# A minibinder against the chemotaxis protein CheW

A phenylalanine in a proline-containing loop is the landmark of this site on CheW, a chemotaxis protein from Paenibacillaceae. Beside the loop lie strands bearing mostly hydrophobic side chains. All structures and binding outcomes here are predictions, with no experimental measurement behind them.

Target sequence: MLLEQTQFIEFQIDQERYAFYIEDVQEIIKIQVLKQFPHAIPYVKGVINLRGQIVPVVSLRGLFHYREVEPTKDTRIIFVNHNNSIIGVIVDEVQRVASFSTIQPPPEKVGDMKGSTFVGIGVAEDGLVAIIRIGQIL

Starting binder, 78 residues: MTKEELKKKLKELLKQGKIDEIKKLIQENLDTMRELLKEIFAEQDDDEFTDEELDSFIKFFMSFDNVLVFLVRQIINQ

Folding the sequences together gives this model.
């Protein structure tokens, strides 16, 4: 039973479609120069000063085991909230605010990852969108 | 607590899967944790991180269990 329409921020990594719950997203900005974190944790890229707050930034390509690429004009940092913490997440492109008529359980695998890593699969007219929460993937 | 004592306790707690106790131990030894992070970072880069930046990383690691486990493994194996 749907009590109200849930909204998501849809984005892409290597042309694969993903989404965060909109209530988890604080803001979205264009990629900026980071104070870089040494490669001790490969997907942790560094920190950014977001209006006086020092925020860690991770690469979702790195976390999902895609090949890292150079930023483009479409590259974005999505700032997400989890347990009173804010973290920046680098994605290839932000697409839209989306709603899904159906959210299915994740399959056993999504790419190289276990399906249990994902909240679900959003069904849109033009394809499928893997729904994530940052606390399930970090 | 000394760096070596902290590493030893972190190793034991990690083997037991006691993530909440790892978080408590880190919180009780923030100065030592900052020094351990500085050592890891100095090997990779000439830029120093401020205590505020290090504290931001520590808060981040404490918020996400998989990141914390990865960091603790790096510390133990150093």
């Amino acid at each position: 039973m749907l009590l109200e329409q849930t909204q998501f921020i849809e984005f892409q990594i290597d042309q694969e479609r993903y989404a965060f719950y909109i209530e988890d997203v604080q803001e979205i900005i264009k990629i900026q120069v980071l104070k870089q974190f040494p490669h001790a944790i490969p997907y942790v890229k560094g920190v950014i000063n977001l209006r006086g707050q020092i925020v860690p930034v991770v690469s979702l390509r790195g976390l999902f085991h895609y090949r890292e690429v150079e930023p483009t004009k479409d590259t974005r940092i999505i700032f997400v909230n989890h347990n009173n913490s804010i973290i920046g997440v680098i994605v290839d492109e932000v697409q839209r605010v989306a709603s899904f008529s159906t959210i299915q359980p994740p399959p056993e695998k999504v790419g190289d990852m276990k399906g249990s890593t994902f909240v679900g699969i959003g069904v849109a007219e033009d394809g499928l969108v893997a729904i994530i929460r940052i606390g399930q993937i970090l | 607590m000394t760096k070596e004592e902290l590493k030893k306790k972190l190793k034991e707690l990690l083997k037991q899967g006691k993530i909440d106790e790892i978080k408590k131990l880190i919180q009780e030894n923030l100065d030592t944790m900052r020094e351990l992070l500085k050592e890891i970072f100095a090997e990779q880069d000439d830029d120093e991180f401020t205590d505020e930046e290090l504290d931001s990383f520590i808060k981040f690691f404490m918020s996400f269990d998989n990141v914390l486990v990865f960091l603790v493994r790096q510390i133990i194996n150093q």

That phenylalanine is the target's F37. The binder meets its loop with helix 3, a connecting loop and helices 4 and 5, while helix 4 also crosses the strands. Each candidate mutates the best design so far and is compared with it.

## Helix 4 and its neighbors

Predicted affinity after F49→K/S56→N stands far below that of the starting design. Binder F49 originally lies against target K35, F37 and P38, and binder S56 hydrogen-bonds to the backbone of target I54. The candidate has no reliable pose, so its contacts are unknown. Replacing an aromatic ring with a positive charge beside a target lysine is a plausible cause, though the mutations are not separated. Neither is kept.

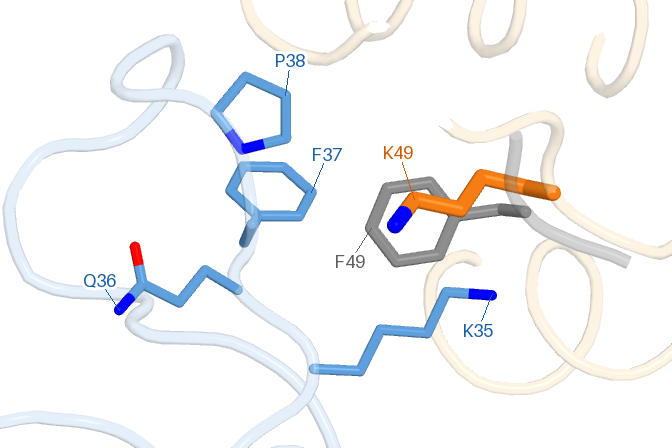
F49→K, laid onto the earlier pose near target K35, Q36, F37 and P38, with the old side chain gray, the new one orange and target residues blue. Here and below, any dashes link polar atoms that lie close in one sampled model; the description keeps to bonds found in a majority of the models.

The F57→M/F70→H candidate is predicted to bind better than the starting design. In helix 4, F57 touches target F37, V44, G46 and V47, whereas methionine keeps only F37 and V47. In helix 5, histidine retains the contact with target I41 but gives up P42. These losses do not explain the gain, and neither mutation can take sole credit. Both carry forward.

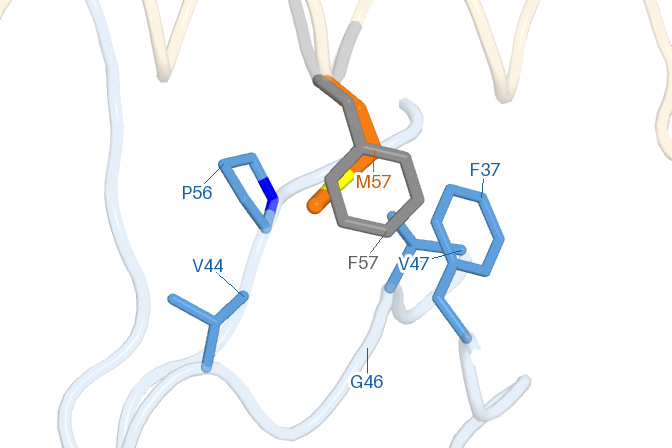
F57→M with target F37, V44, G46, V47 and P56.

Where S56→V is made, the binder's predicted affinity climbs. Serine's hydrogen bond to the backbone of target I54 disappears, but valine packs against both I54 and P56, and binder M57 now reaches target P56 too. This stretch of strand seems to reward nonpolar coverage more than a polar bond. V56 is kept.

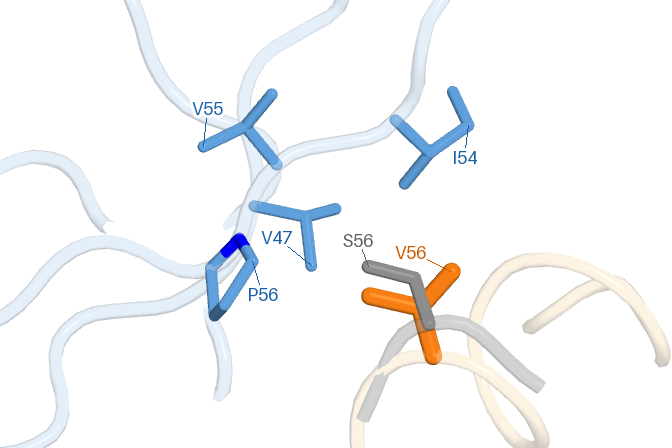
S56→V with target V47, I54, V55 and P56.

## The F37 loop and the rim of the site

Computed affinity after F41→M/F64→Y stands above that of the best design so far. In helix 3, methionine keeps the contact with target F37 and drops A40. In the loop after helix 4, tyrosine stays against target H82, I87 and L138, leaves G135, and adds a hydrogen bond to H82. Its hydroxyl plausibly suits this partly polar rim, although the comparison does not isolate it. Both mutations carry forward.

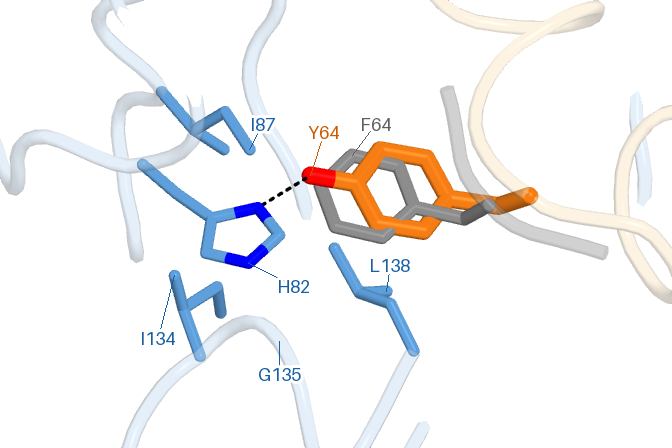
F64→Y with target H82, I87, I134, G135 and L138.

The reversal M41→F is judged worse in predicted binding. Phenylalanine regains target A40, but binder I40 and Q44 lose target H39, and binder F49 loses target Q36. Flexible methionine may let its neighbors settle against the loop more easily than a rigid ring does. M41 stays, with evidence now that it helps in its own right.

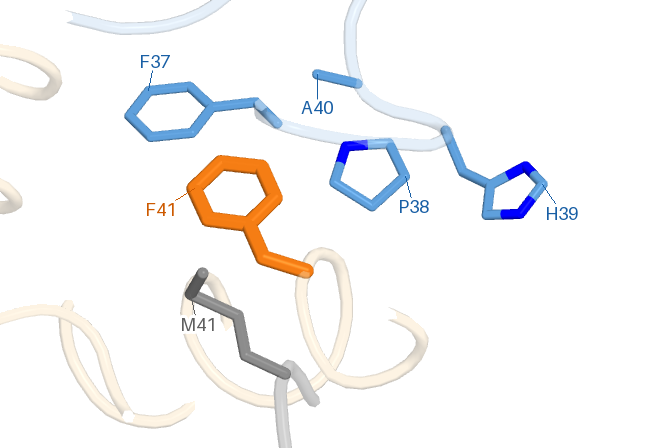
M41→F with target F37, P38, H39 and A40.

Where H70→Y is made, predicted affinity is preserved. Histidine touches only target I41, while the larger tyrosine also reaches A40 and P42. The extra contact brings no clear benefit, suggesting that this part of helix 5 is peripheral. H70 remains.

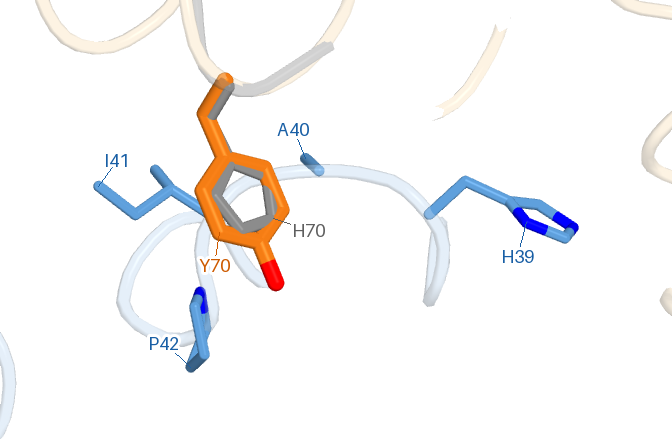
H70→Y with target H39, A40, I41 and P42.

Modelled affinity after M41→F/F49→Y falls below that of the best design so far. Tyrosine at 49 hydrogen-bonds to the backbone of target Q36 and keeps K35 and F37, but loses V47. F41 again touches target A40 while its neighbors lose H39. Since M41→F is unfavorable alone, the tyrosine need not be at fault. Neither is adopted.

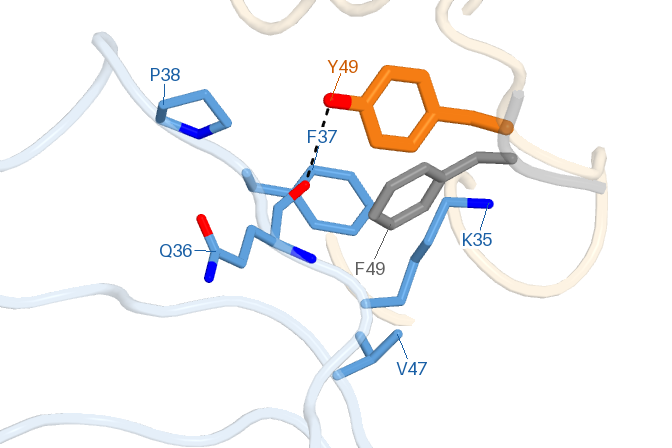
F49→Y with target K35, Q36, F37, P38 and V47.

The N66→D candidate comes out about equivalent in predicted binding. Asparagine and aspartate at this helix 5 position both only graze target I41 and Y43, so the new negative charge probably has little to interact with. N66 stays.

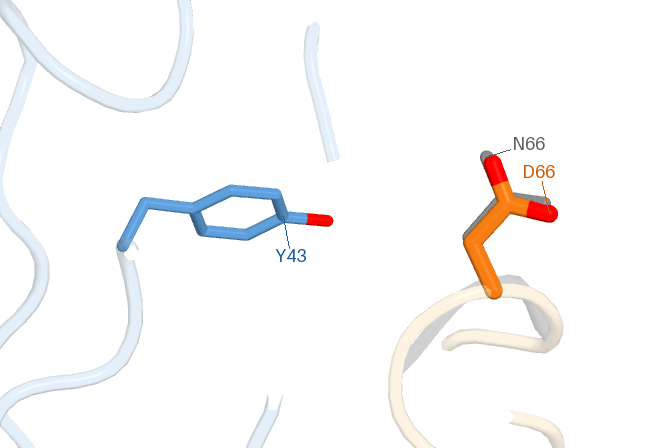
N66→D with target Y43.

With M41→F/H70→Y, computed affinity slips. Y70 adds target P42 to the I41 contact, and F41 adds A40, but binder Q44 loses target H39 and binder F49 loses target Q36 and V47. The result fits the single mutations, with tyrosine apparently unable to offset the cost of F41. The pair is discarded.

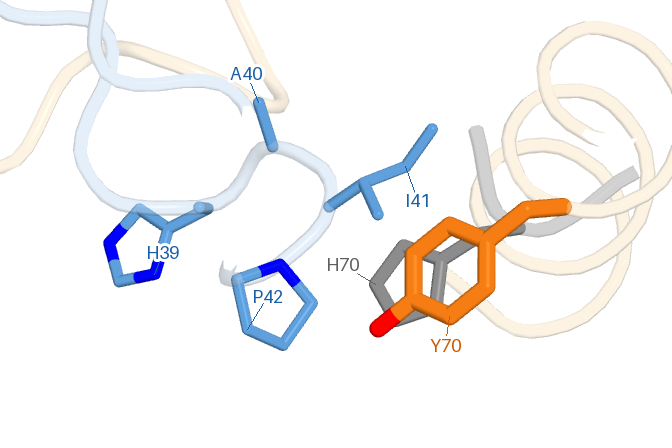
H70→Y with target H39, A40, I41 and P42.

Predicted affinity after I40→L/F49→Y is about level with that of the best design so far. Leucine in helix 3 keeps isoleucine's contact with target H39 and adds a backbone hydrogen bond to it. Y49 retains target K35, Q36, F37 and V47 and hydrogen-bonds to the backbone of K35 and Q36. Either ring seems acceptable at 49; the new bonds may merely replace bonds to water. Neither mutation is kept.

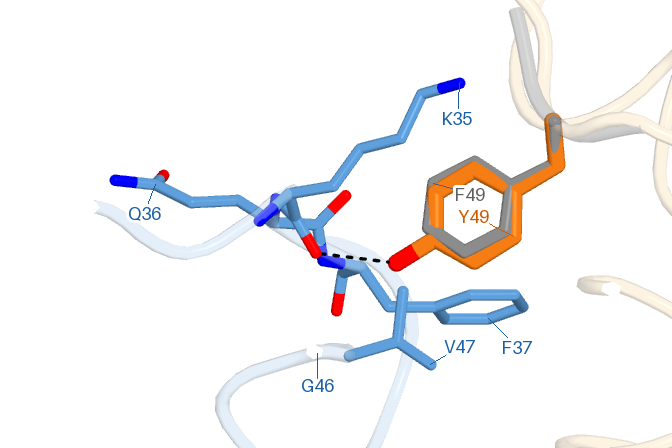
F49→Y with target K35, Q36, F37, G46 and V47.

The M41→F/Y64→R candidate is predicted to bind far worse. Arginine touches target L138 and hydrogen-bonds to its backbone, but abandons tyrosine's packing on H82 and I87 and its bond to H82. F41 lies against target F37 and P38, and its neighbors again lose H39. The drop exceeds that of M41→F alone, suggesting that a long charged chain is a poor substitute for the ring at 64. M41 and Y64 stay.

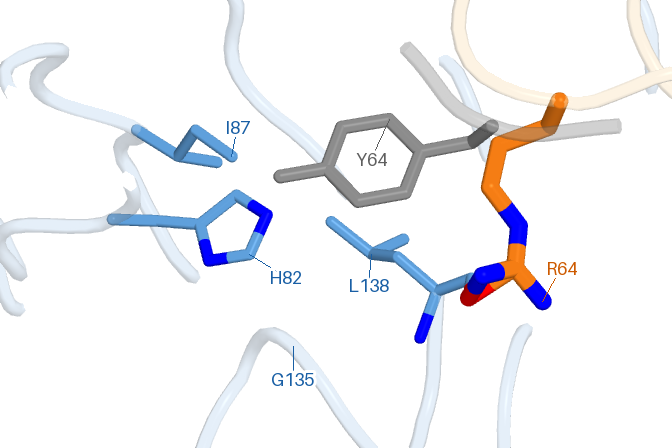
Y64→R with target H82, I87, G135 and L138.

## The hydrophobic center and flanking contacts

Where D47→Q/M57→R is made, predicted affinity falls steeply. Binder D47, in the connecting loop, only brushes target K35, whereas M57 sits among target F37, V47 and P56. No dependable pose emerges for the candidate. Forcing arginine's charge into that nonpolar cluster is the likelier cause, though neither mutation is tested alone. Both are dropped.

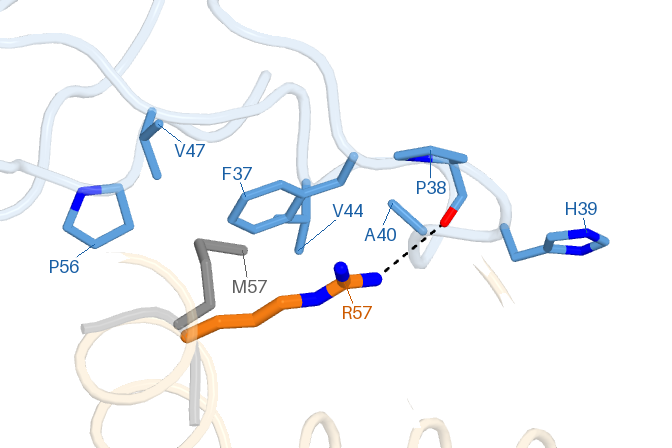
M57→R with target F37, P38, H39, A40, V44, V47 and P56.

Computed affinity after M41→P stands below that of the best design so far. Proline loses target F37 and scarcely reaches P38, while binder I40 moves from target H39 to P38 and A40. Proline is short and lacks the backbone NH a helix uses, so it may both uncover F37 and distort helix 3. M41 is retained.

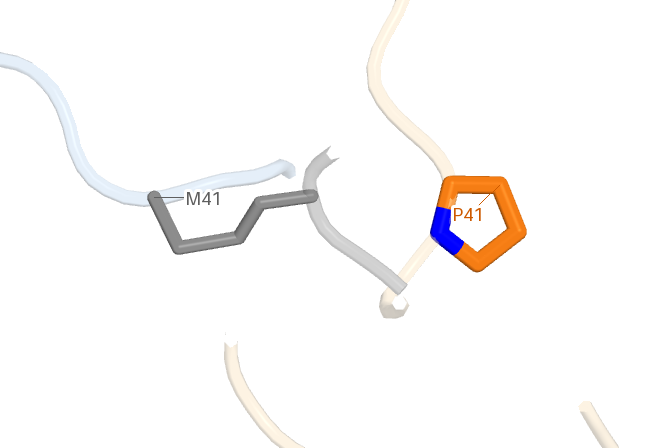
M41→P, with the old binder laid onto the new pose and no target residue close enough to draw.

The E53→N/V56→K candidate is judged far worse in predicted binding. In helix 4, neutral N53 keeps target I54 but loses glutamate's salt bridge to K35. K56 gives up valine's packing on target I54 and P56 and just grazes target Q53. The binder shifts, and its D46 pairs with target K35 instead. Either lost anchor could be responsible, and neither mutation is kept.

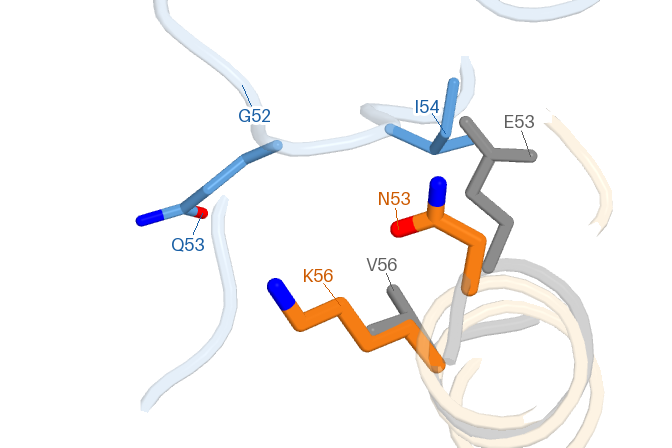
E53→N/V56→K near target G52, Q53 and I54, with the old binder laid onto the new pose.

With Q44→S/F60→L, modelled affinity declines. The short serine in helix 3 loses target H39 and only skims P38. In helix 4, F60 spans target V44, P56, V58, I87 and L138, while leucine misses V58 and L138. Underfilling this broad hydrophobic patch is a reasonable explanation, but the serine may share the blame. Q44 and F60 remain.

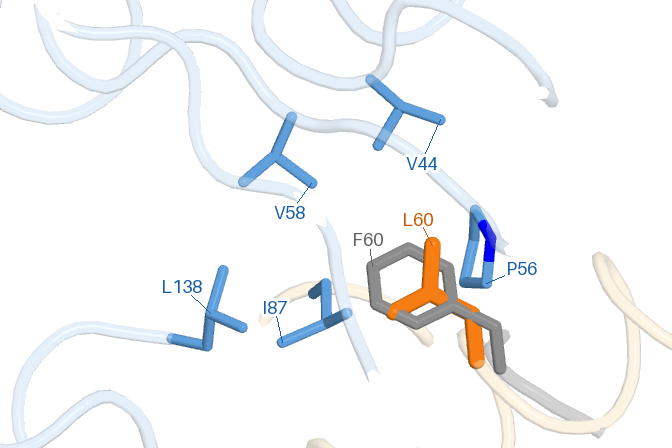
F60→L with target V44, P56, V58, I87 and L138.

Predicted affinity after I40→L alone is roughly level with that of the best design so far. Both side chains rest against target H39, so the branching of the hydrocarbon seems to matter little here. I40 stays.

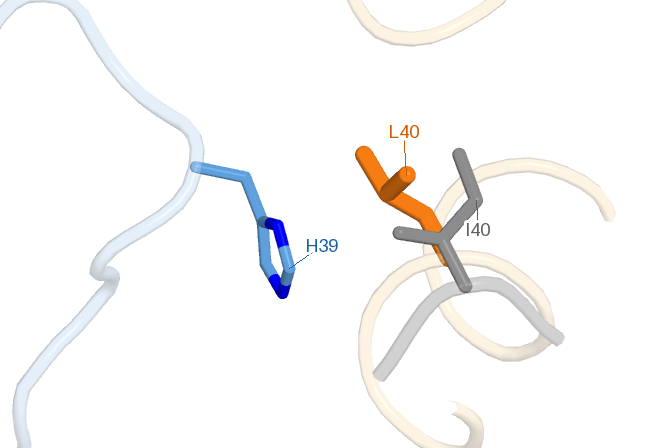
I40→L with target H39.

The reversal V56→S is predicted to bind worse. Serine restores the hydrogen bond to the backbone of target I54 but loses P56, and binder Q44 loses target H39. This supports the earlier inference that nonpolar packing is worth more here than that bond. V56 stays.

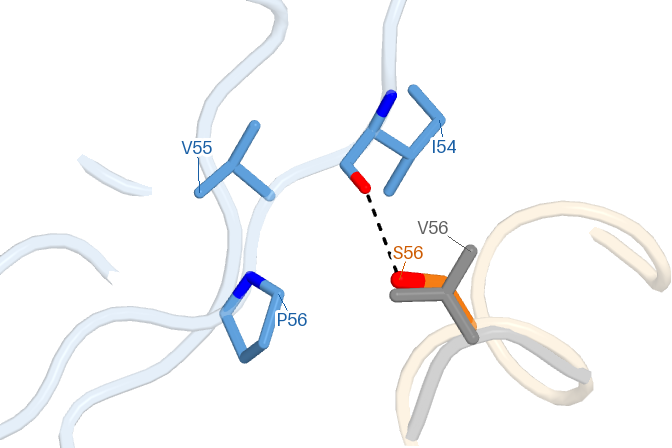
V56→S with target I54, V55 and P56.

## What the CheW surface favors

The best design overall carries F41→M/S56→V/F57→M/F64→Y/F70→H. It is predicted to bind far better than the start, with a confidently modelled interface.

Final binder: MTKEELKKKLKELLKQGKIDEIKKLIQENLDTMRELLKEIMAEQDDDEFTDEELDVMIKFFMSYDNVLVHLVRQIINQ

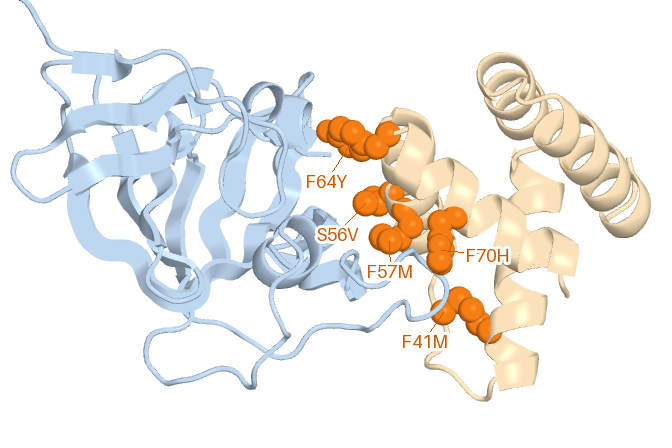
The final complex, with the target pale blue, the binder pale orange and side chains that differ from the start as orange spheres.

The predictions favor a hydrophobic center covering target F37 and the adjacent strands. The clearest preferences are at binder 41, where methionine against target F37 beats phenylalanine and proline, and at binder 56, where valine against target I54 and P56 beats serine.

Evidence from paired mutations supports a nonpolar residue such as methionine at binder 57, a large ring at 60, and phenylalanine or tyrosine at 49. At the edges, the favored design pairs binder E53 with target K35 and binder Y64 with target H82. Binder positions 40, 66 and 70 tolerate the modest substitutions tried, without predicted gain.

The main thing to avoid is lysine or arginine in place of a packing side chain. Every candidate with one at binder 49, 56, 57 or 64 is predicted to bind far worse, although each also carries a second mutation. Extra contacts or hydrogen bonds alone are an unreliable guide, and the predictions favor side chains that fit while leaving their neighbors' contacts intact.